# Fitting a nanobody to a YARHG domain protein

A binding site made largely of loops, with aromatic and aliphatic side chains mixed among polar and charged ones, poses a chemical trade-off. Covering nonpolar surface releases water and favors association, but any polar group buried along the way needs a new partner. Here the site belongs to a YARHG domain-containing protein from Candidatus Accumulibacter, and the binder is a 125-residue nanobody.

Target sequence: MPRPSFFFLASSALIPCVAAPAAPPAGSFGFDWLRPSSARCSVISETALKDFRSCEYHADGTFGLRDPAFACRRNEKSEYLVYESKAACVRNLETMKANAP

Starting nanobody: QVQLQESGGGLVQAGGSLRLSCAASGRIDDNYLIGWFRQAPGKEREFVAAIVLVNGATKYVDSVKGRFTISRDNSKNTVYLEMNSLKPEDTAVYYCGARKFTFSIPVTDKNFYYWGQGTQVTVSS

Predicted starting complex, target first:
Amino acid sequence: MPRPSFFFLASSALIPCVAAPAAPPAGSFGFDWLRPSSARCSVISETALKDFRSCEYHADGTFGLRDPAFACRRNEKSEYLVYESKAACVRNLETMKANAP
Amino acid sequence: QVQLQESGGGLVQAGGSLRLSCAASGRIDDNYLIGWFRQAPGKEREFVAAIVLVNGATKYVDSVKGRFTISRDNSKNTVYLEMNSLKPEDTAVYYCGARKFTFSIPVTDKNFYYWGQGTQVTVSS
């Protein structure tokens, strides 16, 4: 008699009640919006994440750059806007450059 | 140290336009955020608009979007607030403020270090 083994490993739903300021995951896309002359979208590495002093999430974007982003401070002259996708990163970089004096 | 001087306020009828100027002098560089705030009698000073000098990025309070434009003239080290379609509710003393833009911090009057004297804008109905 074969016993049907159905281990339904119900994935425990993670409790989403934590509102801590999260850093973006490695592999996100970002540019340094405080250095517009050299700004370009690049993949944010684990090493880059460790160099950020802080990150703050902006669900509605920041300063007219409308896609959701993390603003990640490196130092007093460097801050990255970090996006979930390359498309969002490029779109917002192009908007910043079009608005630049 | 940074010194700010507003100008361009005055009396205008509803629907009219004014252009405010904030002339900055002293040790101001591209690391600065310049903002306009306003204060009506009996009310707290409220944010109107700001510009990040290094990249030209702007922020506006919702009630002025589409009507007000903040801009910079690099040759004169001056920031402008162009106010169109003015309403009586826009009546206030308008202040320009300055701070270094080195932190990811909300734009509030509590975080600005340098202030001008203010210029009165009165919009008659």

All structures and binding effects are computed rather than measured, and may be mistaken. Each mutant is compared with the reference, meaning the best design so far. Numbering runs sequentially along each chain, with no antibody scheme.

## 1. T58V

Is there any binding penalty from T58V? None is predicted, and no bonus either.

The change swaps a hydroxyl for a methyl group in the binder's CDR2. Neither version settles reliably on the target, so contacts cannot explain the result. The starting design remains the reference.

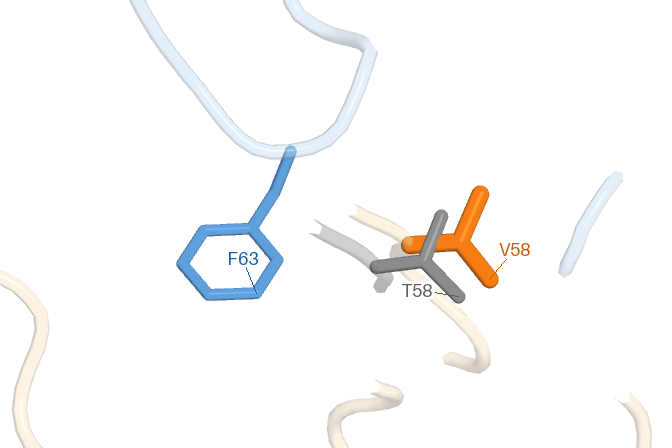
T58V is shown with target Phe63, the old side chain in gray, the new one in orange and the target in blue. Only one of the repeated predictions is pictured each time, with dashes for its possible hydrogen bonds; the description keeps to bonds found in a majority of the models.

## 2. V54E

Imagine a mutant that differs from the reference only by V54E. How would its affinity compare? Its predicted affinity is lower.

A small nonpolar CDR2 residue becomes longer and negatively charged. Burying that charge could be costly, but both placements are too uncertain to tell. The binder keeps Val54.

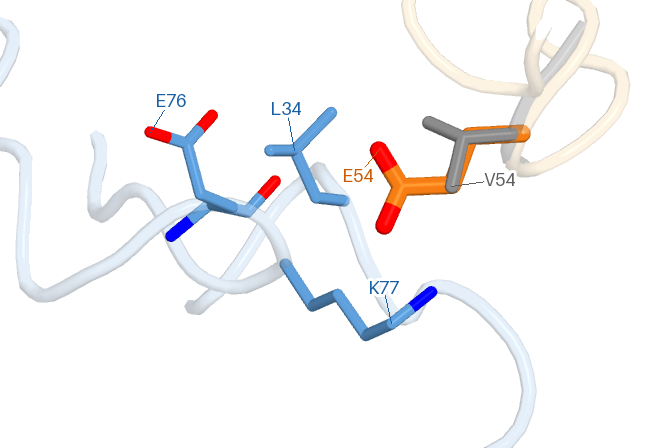
V54E is shown with target Leu34, Glu76 and Lys77, the old binder laid onto the new pose.

## 3. L33N

What does L33N do to target engagement? Engagement is predicted to weaken.

A polar amide replaces a hydrocarbon side chain in CDR1. Lost nonpolar surface may be the cause, though again neither version has a dependable binding geometry. The binder keeps Leu33.

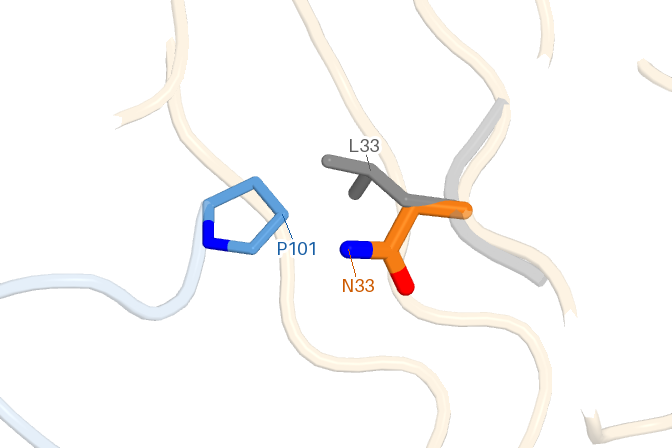
L33N is shown with target Pro101, the old binder laid onto the new pose.

## 4. V52I

Does V52I carry a binding penalty? No, it brings a predicted bonus.

The nanobody now takes up a well-defined position, with Ile52 of CDR2 resting against the target's Trp33 and Phe63. Isoleucine keeps valine's branching and adds a carbon, which plausibly helps it reach these rings. This mutant becomes the reference.

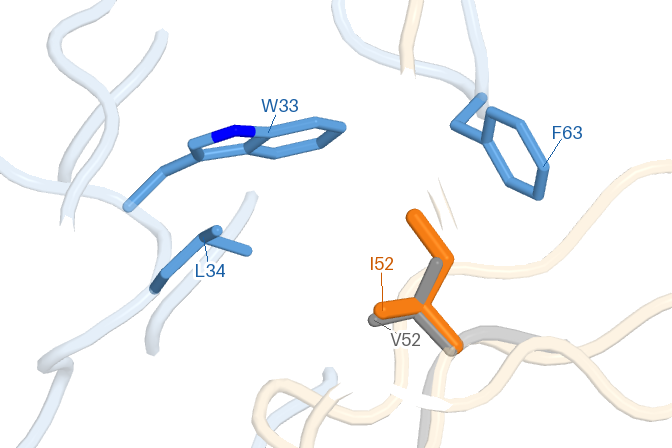
V52I is shown with target Trp33, Leu34 and Phe63.

## 5. F101G

Suppose the only change is F101G. How would affinity compare? It is computed to be far lower.

In the reference, Phe101 of CDR3 lies against target Trp33, Leu34 and Phe63, and its backbone hydrogen-bonds to target Arg73. The mutant has no reliable placement. Glycine removes the ring and loosens the backbone, probably depriving the loop of a hydrophobic anchor. Phe101 stays.

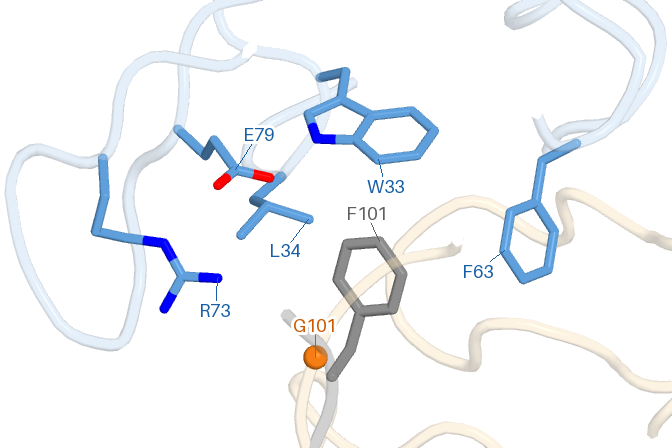
F101G is shown with target Trp33, Leu34, Phe63 and Arg73, the mutant laid onto the earlier pose.

## 6. F103L

What is the consequence of F103L for engagement? Much stronger engagement is predicted.

Phe103 in CDR3 touches target Trp33, His58, Thr62, Ala71, Glu79 and Leu81. Leucine retains only Trp33, His58 and Thr62. A smaller aliphatic group may fit this partly polar patch more comfortably than a rigid ring, even though it touches less. F103L joins V52I in the reference.

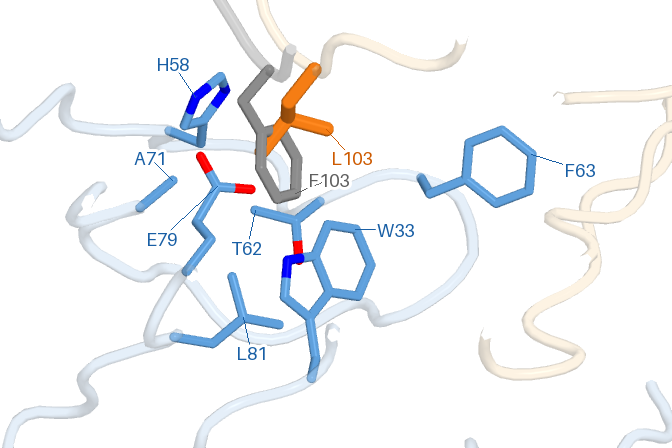
F103L is shown with target Trp33, His58, Thr62, Ala71, Glu79 and Leu81.

## 7. G56D

Is there any penalty from G56D? Yes, a large one is predicted.

Gly56 in CDR2 only grazes target Asn99, whereas aspartate meets target Ala100 and Pro101. Elsewhere, the binder's Val54, Asn55 and Leu103 lose their respective contacts with target Leu34, Met96 and His58. Accommodating a charged side chain in place of flexible glycine seems to disturb the wider interface. Gly56 stays.

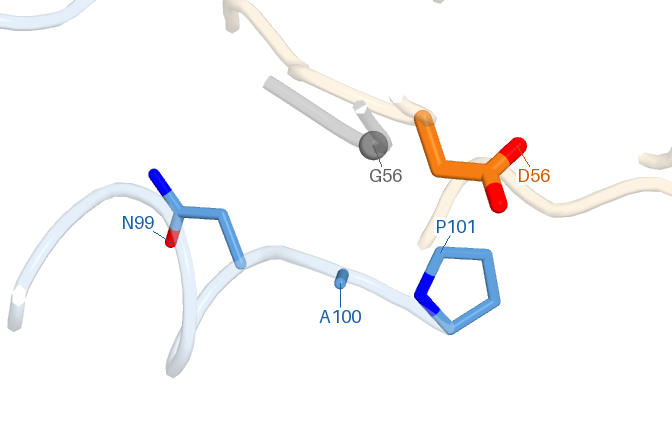
G56D is shown with target Asn99, Ala100 and Pro101.

## 8. L103H

Picture the reference with just L103H added. How would its affinity compare? The modelled affinity is much lower.

Histidine keeps leucine's contacts with target Trp33, His58 and Thr62, reaches Ala71, and hydrogen-bonds to Thr62 and Glu79. Binder Val54 also gains target Pro36. These additions do not explain the loss, but the ring may fit poorly, and its hydrogen bonds may not repay the cost of shedding water. Leu103 stays.

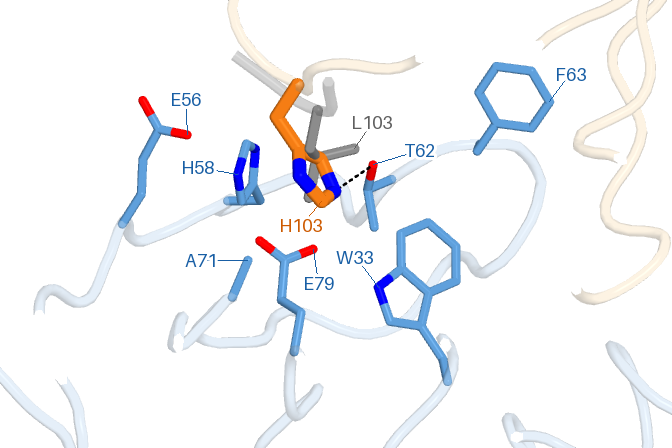
L103H is shown with target Trp33, His58, Thr62, Ala71 and Glu79.

## 9. F101W

How does F101W affect engagement? It is expected to become far weaker.

The binder's Phe101 sits against target Trp33 and Phe63, and with tryptophan the docking becomes uncertain. Since glycine also fares badly, this CDR3 position appears to need a side chain close to phenylalanine in size and shape. The reference is unchanged.

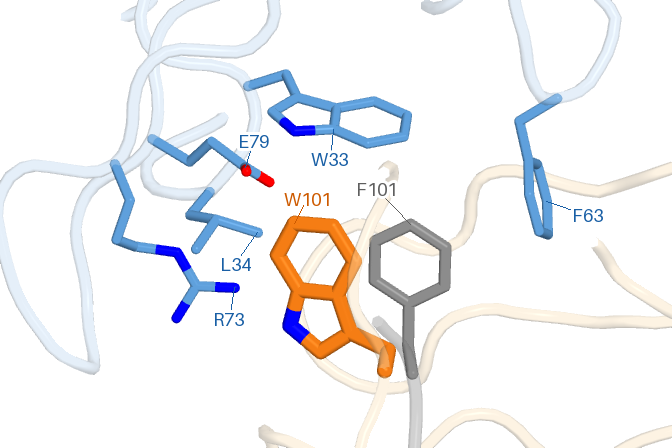
F101W is shown with target Trp33, Leu34, Phe63 and Arg73.

## 10. I52Y

Does I52Y cost any binding? Yes, the predicted cost is large.

Binder Ile52 contacts target Trp33 and Phe63, but the mutant docks differently, with its tyrosine merely brushing target Pro101. The bulky phenol probably cannot occupy the space that suits isoleucine, so Ile52 stays.

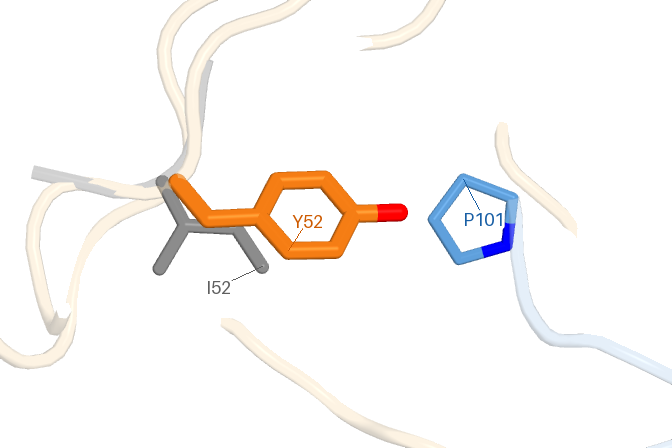
I52Y is shown with target Pro101, the old binder laid onto the new pose.

## 11. A57L

Imagine A57L as the sole difference from the reference. How would affinity compare? It is predicted to be higher.

Ala57 in CDR2 only skims target Trp33, Phe63, Met96 and Asn99. Leucine packs against target Trp33, Leu65 and Met96, while binder Val54 gains target Pro36. The longer side chain likely fills nonpolar space that alanine leaves open. The reference now carries V52I+A57L+F103L.

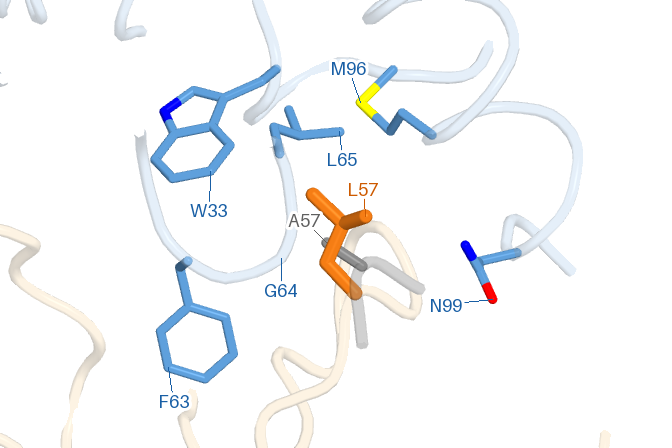
A57L is shown with target Trp33, Phe63, Leu65, Met96 and Asn99.

## 12. L103F

What does L103F do to engagement in this background? Much weaker engagement is predicted.

The restored CDR3 ring adds target Ala71 to the contacts with Trp33, His58 and Thr62, and binder Leu57 gains target Phe63 and Asn99. The preference for leucine thus holds with either alanine or leucine at binder position 57, suggesting a matter of local fit. Leu103 stays.

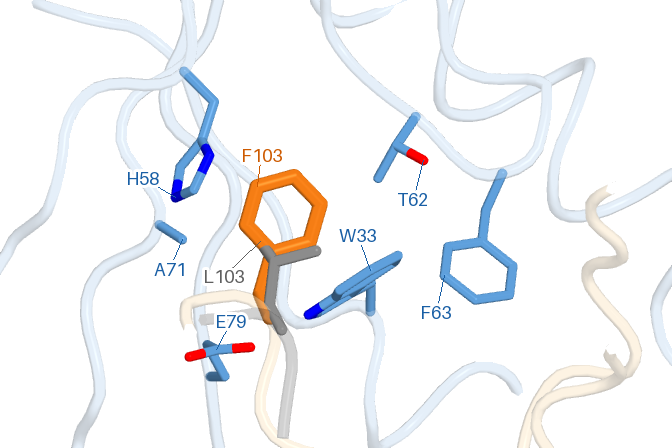
L103F is shown with target Trp33, His58, Thr62 and Ala71.

## 13. N55F

Is there any binding penalty from N55F? Yes, a heavy one is computed.

Asn55 in CDR2 hydrogen-bonds to the backbone of target Trp33 and lies against Pro36 and Met96. Phenylalanine touches the same residues but cannot make that bond. Binder Val54 loses target Leu34 and Pro36, binder Leu57 trades target Trp33 for Phe63 and Asn99, and binder Ala50 gains target Phe63. The amide probably holds the loop in register, and Asn55 is retained.

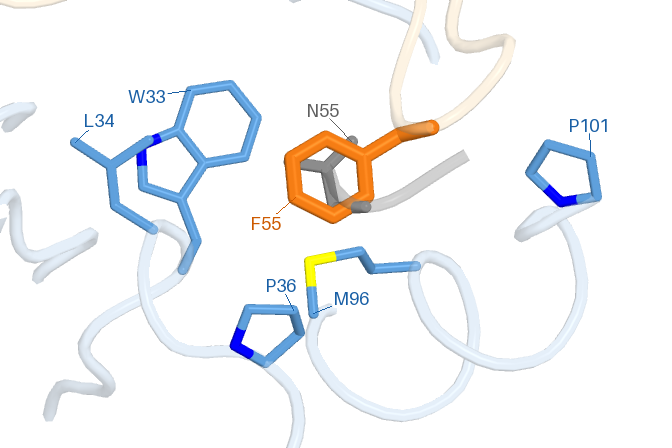
N55F is shown with target Trp33, Leu34, Pro36 and Met96.

## 14. T102N

Suppose a mutant differs only by T102N. How would its affinity compare? The predicted affinity is roughly unchanged.

Thr102 in CDR3 has no lasting contact with the target. Asparagine lightly touches target Arg73, and binder Ser104 gains a hydrogen bond to target Glu56. Such polar contacts may offer little that water does not already supply. The reference keeps Thr102.

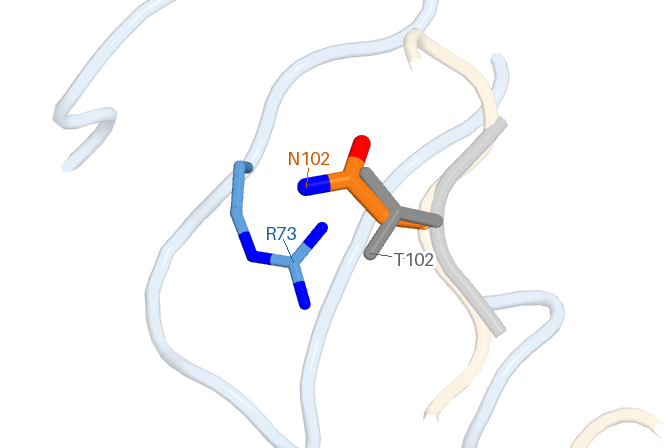
T102N is shown with target Arg73.

## 15. L57Y

What is the consequence of L57Y for engagement? It is predicted to weaken greatly.

Binder Leu57 nestles against target Trp33, Leu65 and Met96, whereas the tyrosine mutant finds no dependable position. A space that alanine underfills may be too tight or too nonpolar for a phenol. Leu57 stays.

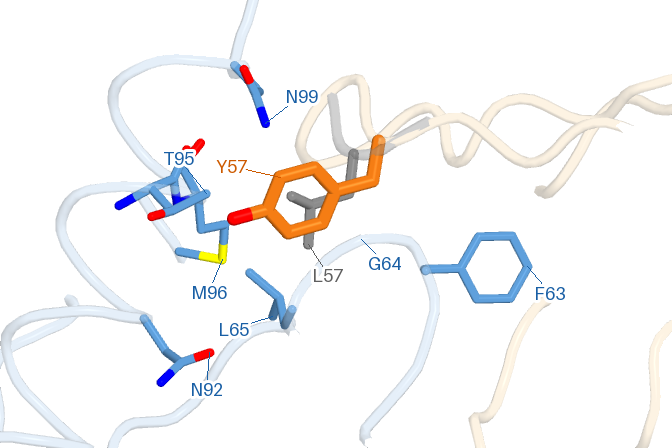
L57Y is shown with target Phe63, Leu65, Met96 and Asn99.

## 16. L103Y

Does L103Y carry a binding penalty? Yes, a large one is predicted.

Tyrosine keeps leucine's contacts with target Trp33, His58 and Thr62 and adds Ala71, while binder Leu57 gains target Phe63 and Asn99. Every ring tried at this CDR3 position reaches target Ala71 and fares far worse than leucine, which suggests a shared problem of shape. Leu103 stays.

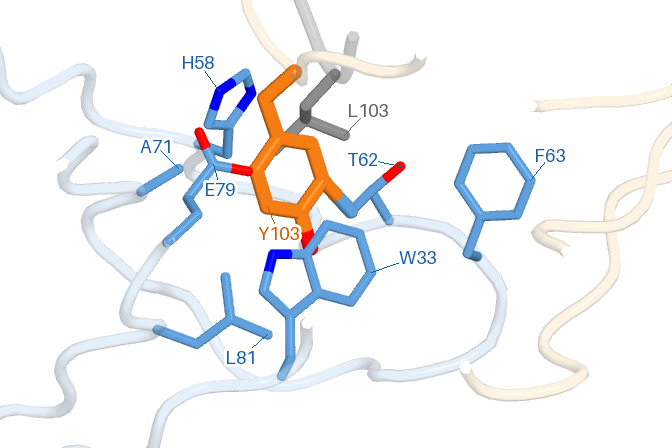
L103Y is shown with target Trp33, His58, Thr62 and Ala71.

## What this target wants from a binder

The best design overall is V52I+A57L+F103L. It has a confidently modelled interface and is predicted to bind far better than the start.

Final nanobody: QVQLQESGGGLVQAGGSLRLSCAASGRIDDNYLIGWFRQAPGKEREFVAAIILVNGLTKYVDSVKGRFTISRDNSKNTVYLEMNSLKPEDTAVYYCGARKFTLSIPVTDKNFYYWGQGTQVTVSS

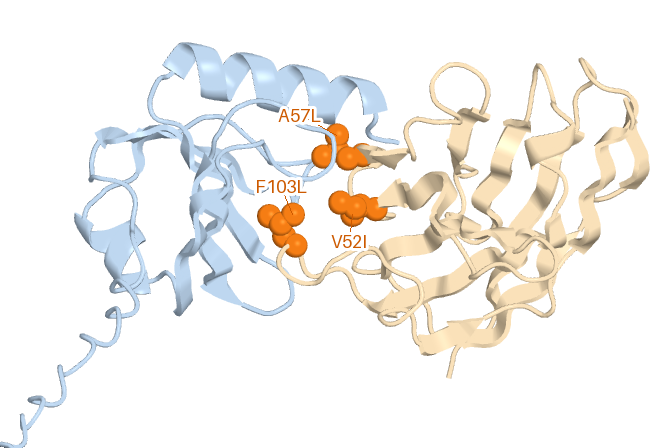
The final complex is shown with the target pale blue, the binder pale orange and the side chains that differ from the start as orange spheres.

The predictions favor closely fitted hydrophobic packing around the target's Trp33 and Phe63, supplied mainly by CDR2 and CDR3. On the binder, that means isoleucine at 52, leucine at 57 and 103, and phenylalanine at 101. They also favor asparagine at 55, which bonds to the target backbone, and glycine over aspartate at 56.

Around this core, binder Leu33, Lys59 and Val107 touch target Phe63, binder Val54 covers target Leu34 and Pro36, and framework Arg72 meets target Pro101. Nonpolar residues seem preferable at binder positions 33 and 54, although that evidence comes from uncertain poses. Positions 59, 72 and 107 are untested.

The predictions argue against the aromatic rings tried at binder positions 52, 55, 57 and 103, against acidic residues at 54 and 56, and against removing or enlarging the ring at 101. Extra contacts and hydrogen bonds do not reliably raise predicted affinity here, and matching each side chain to the available space appears to matter more.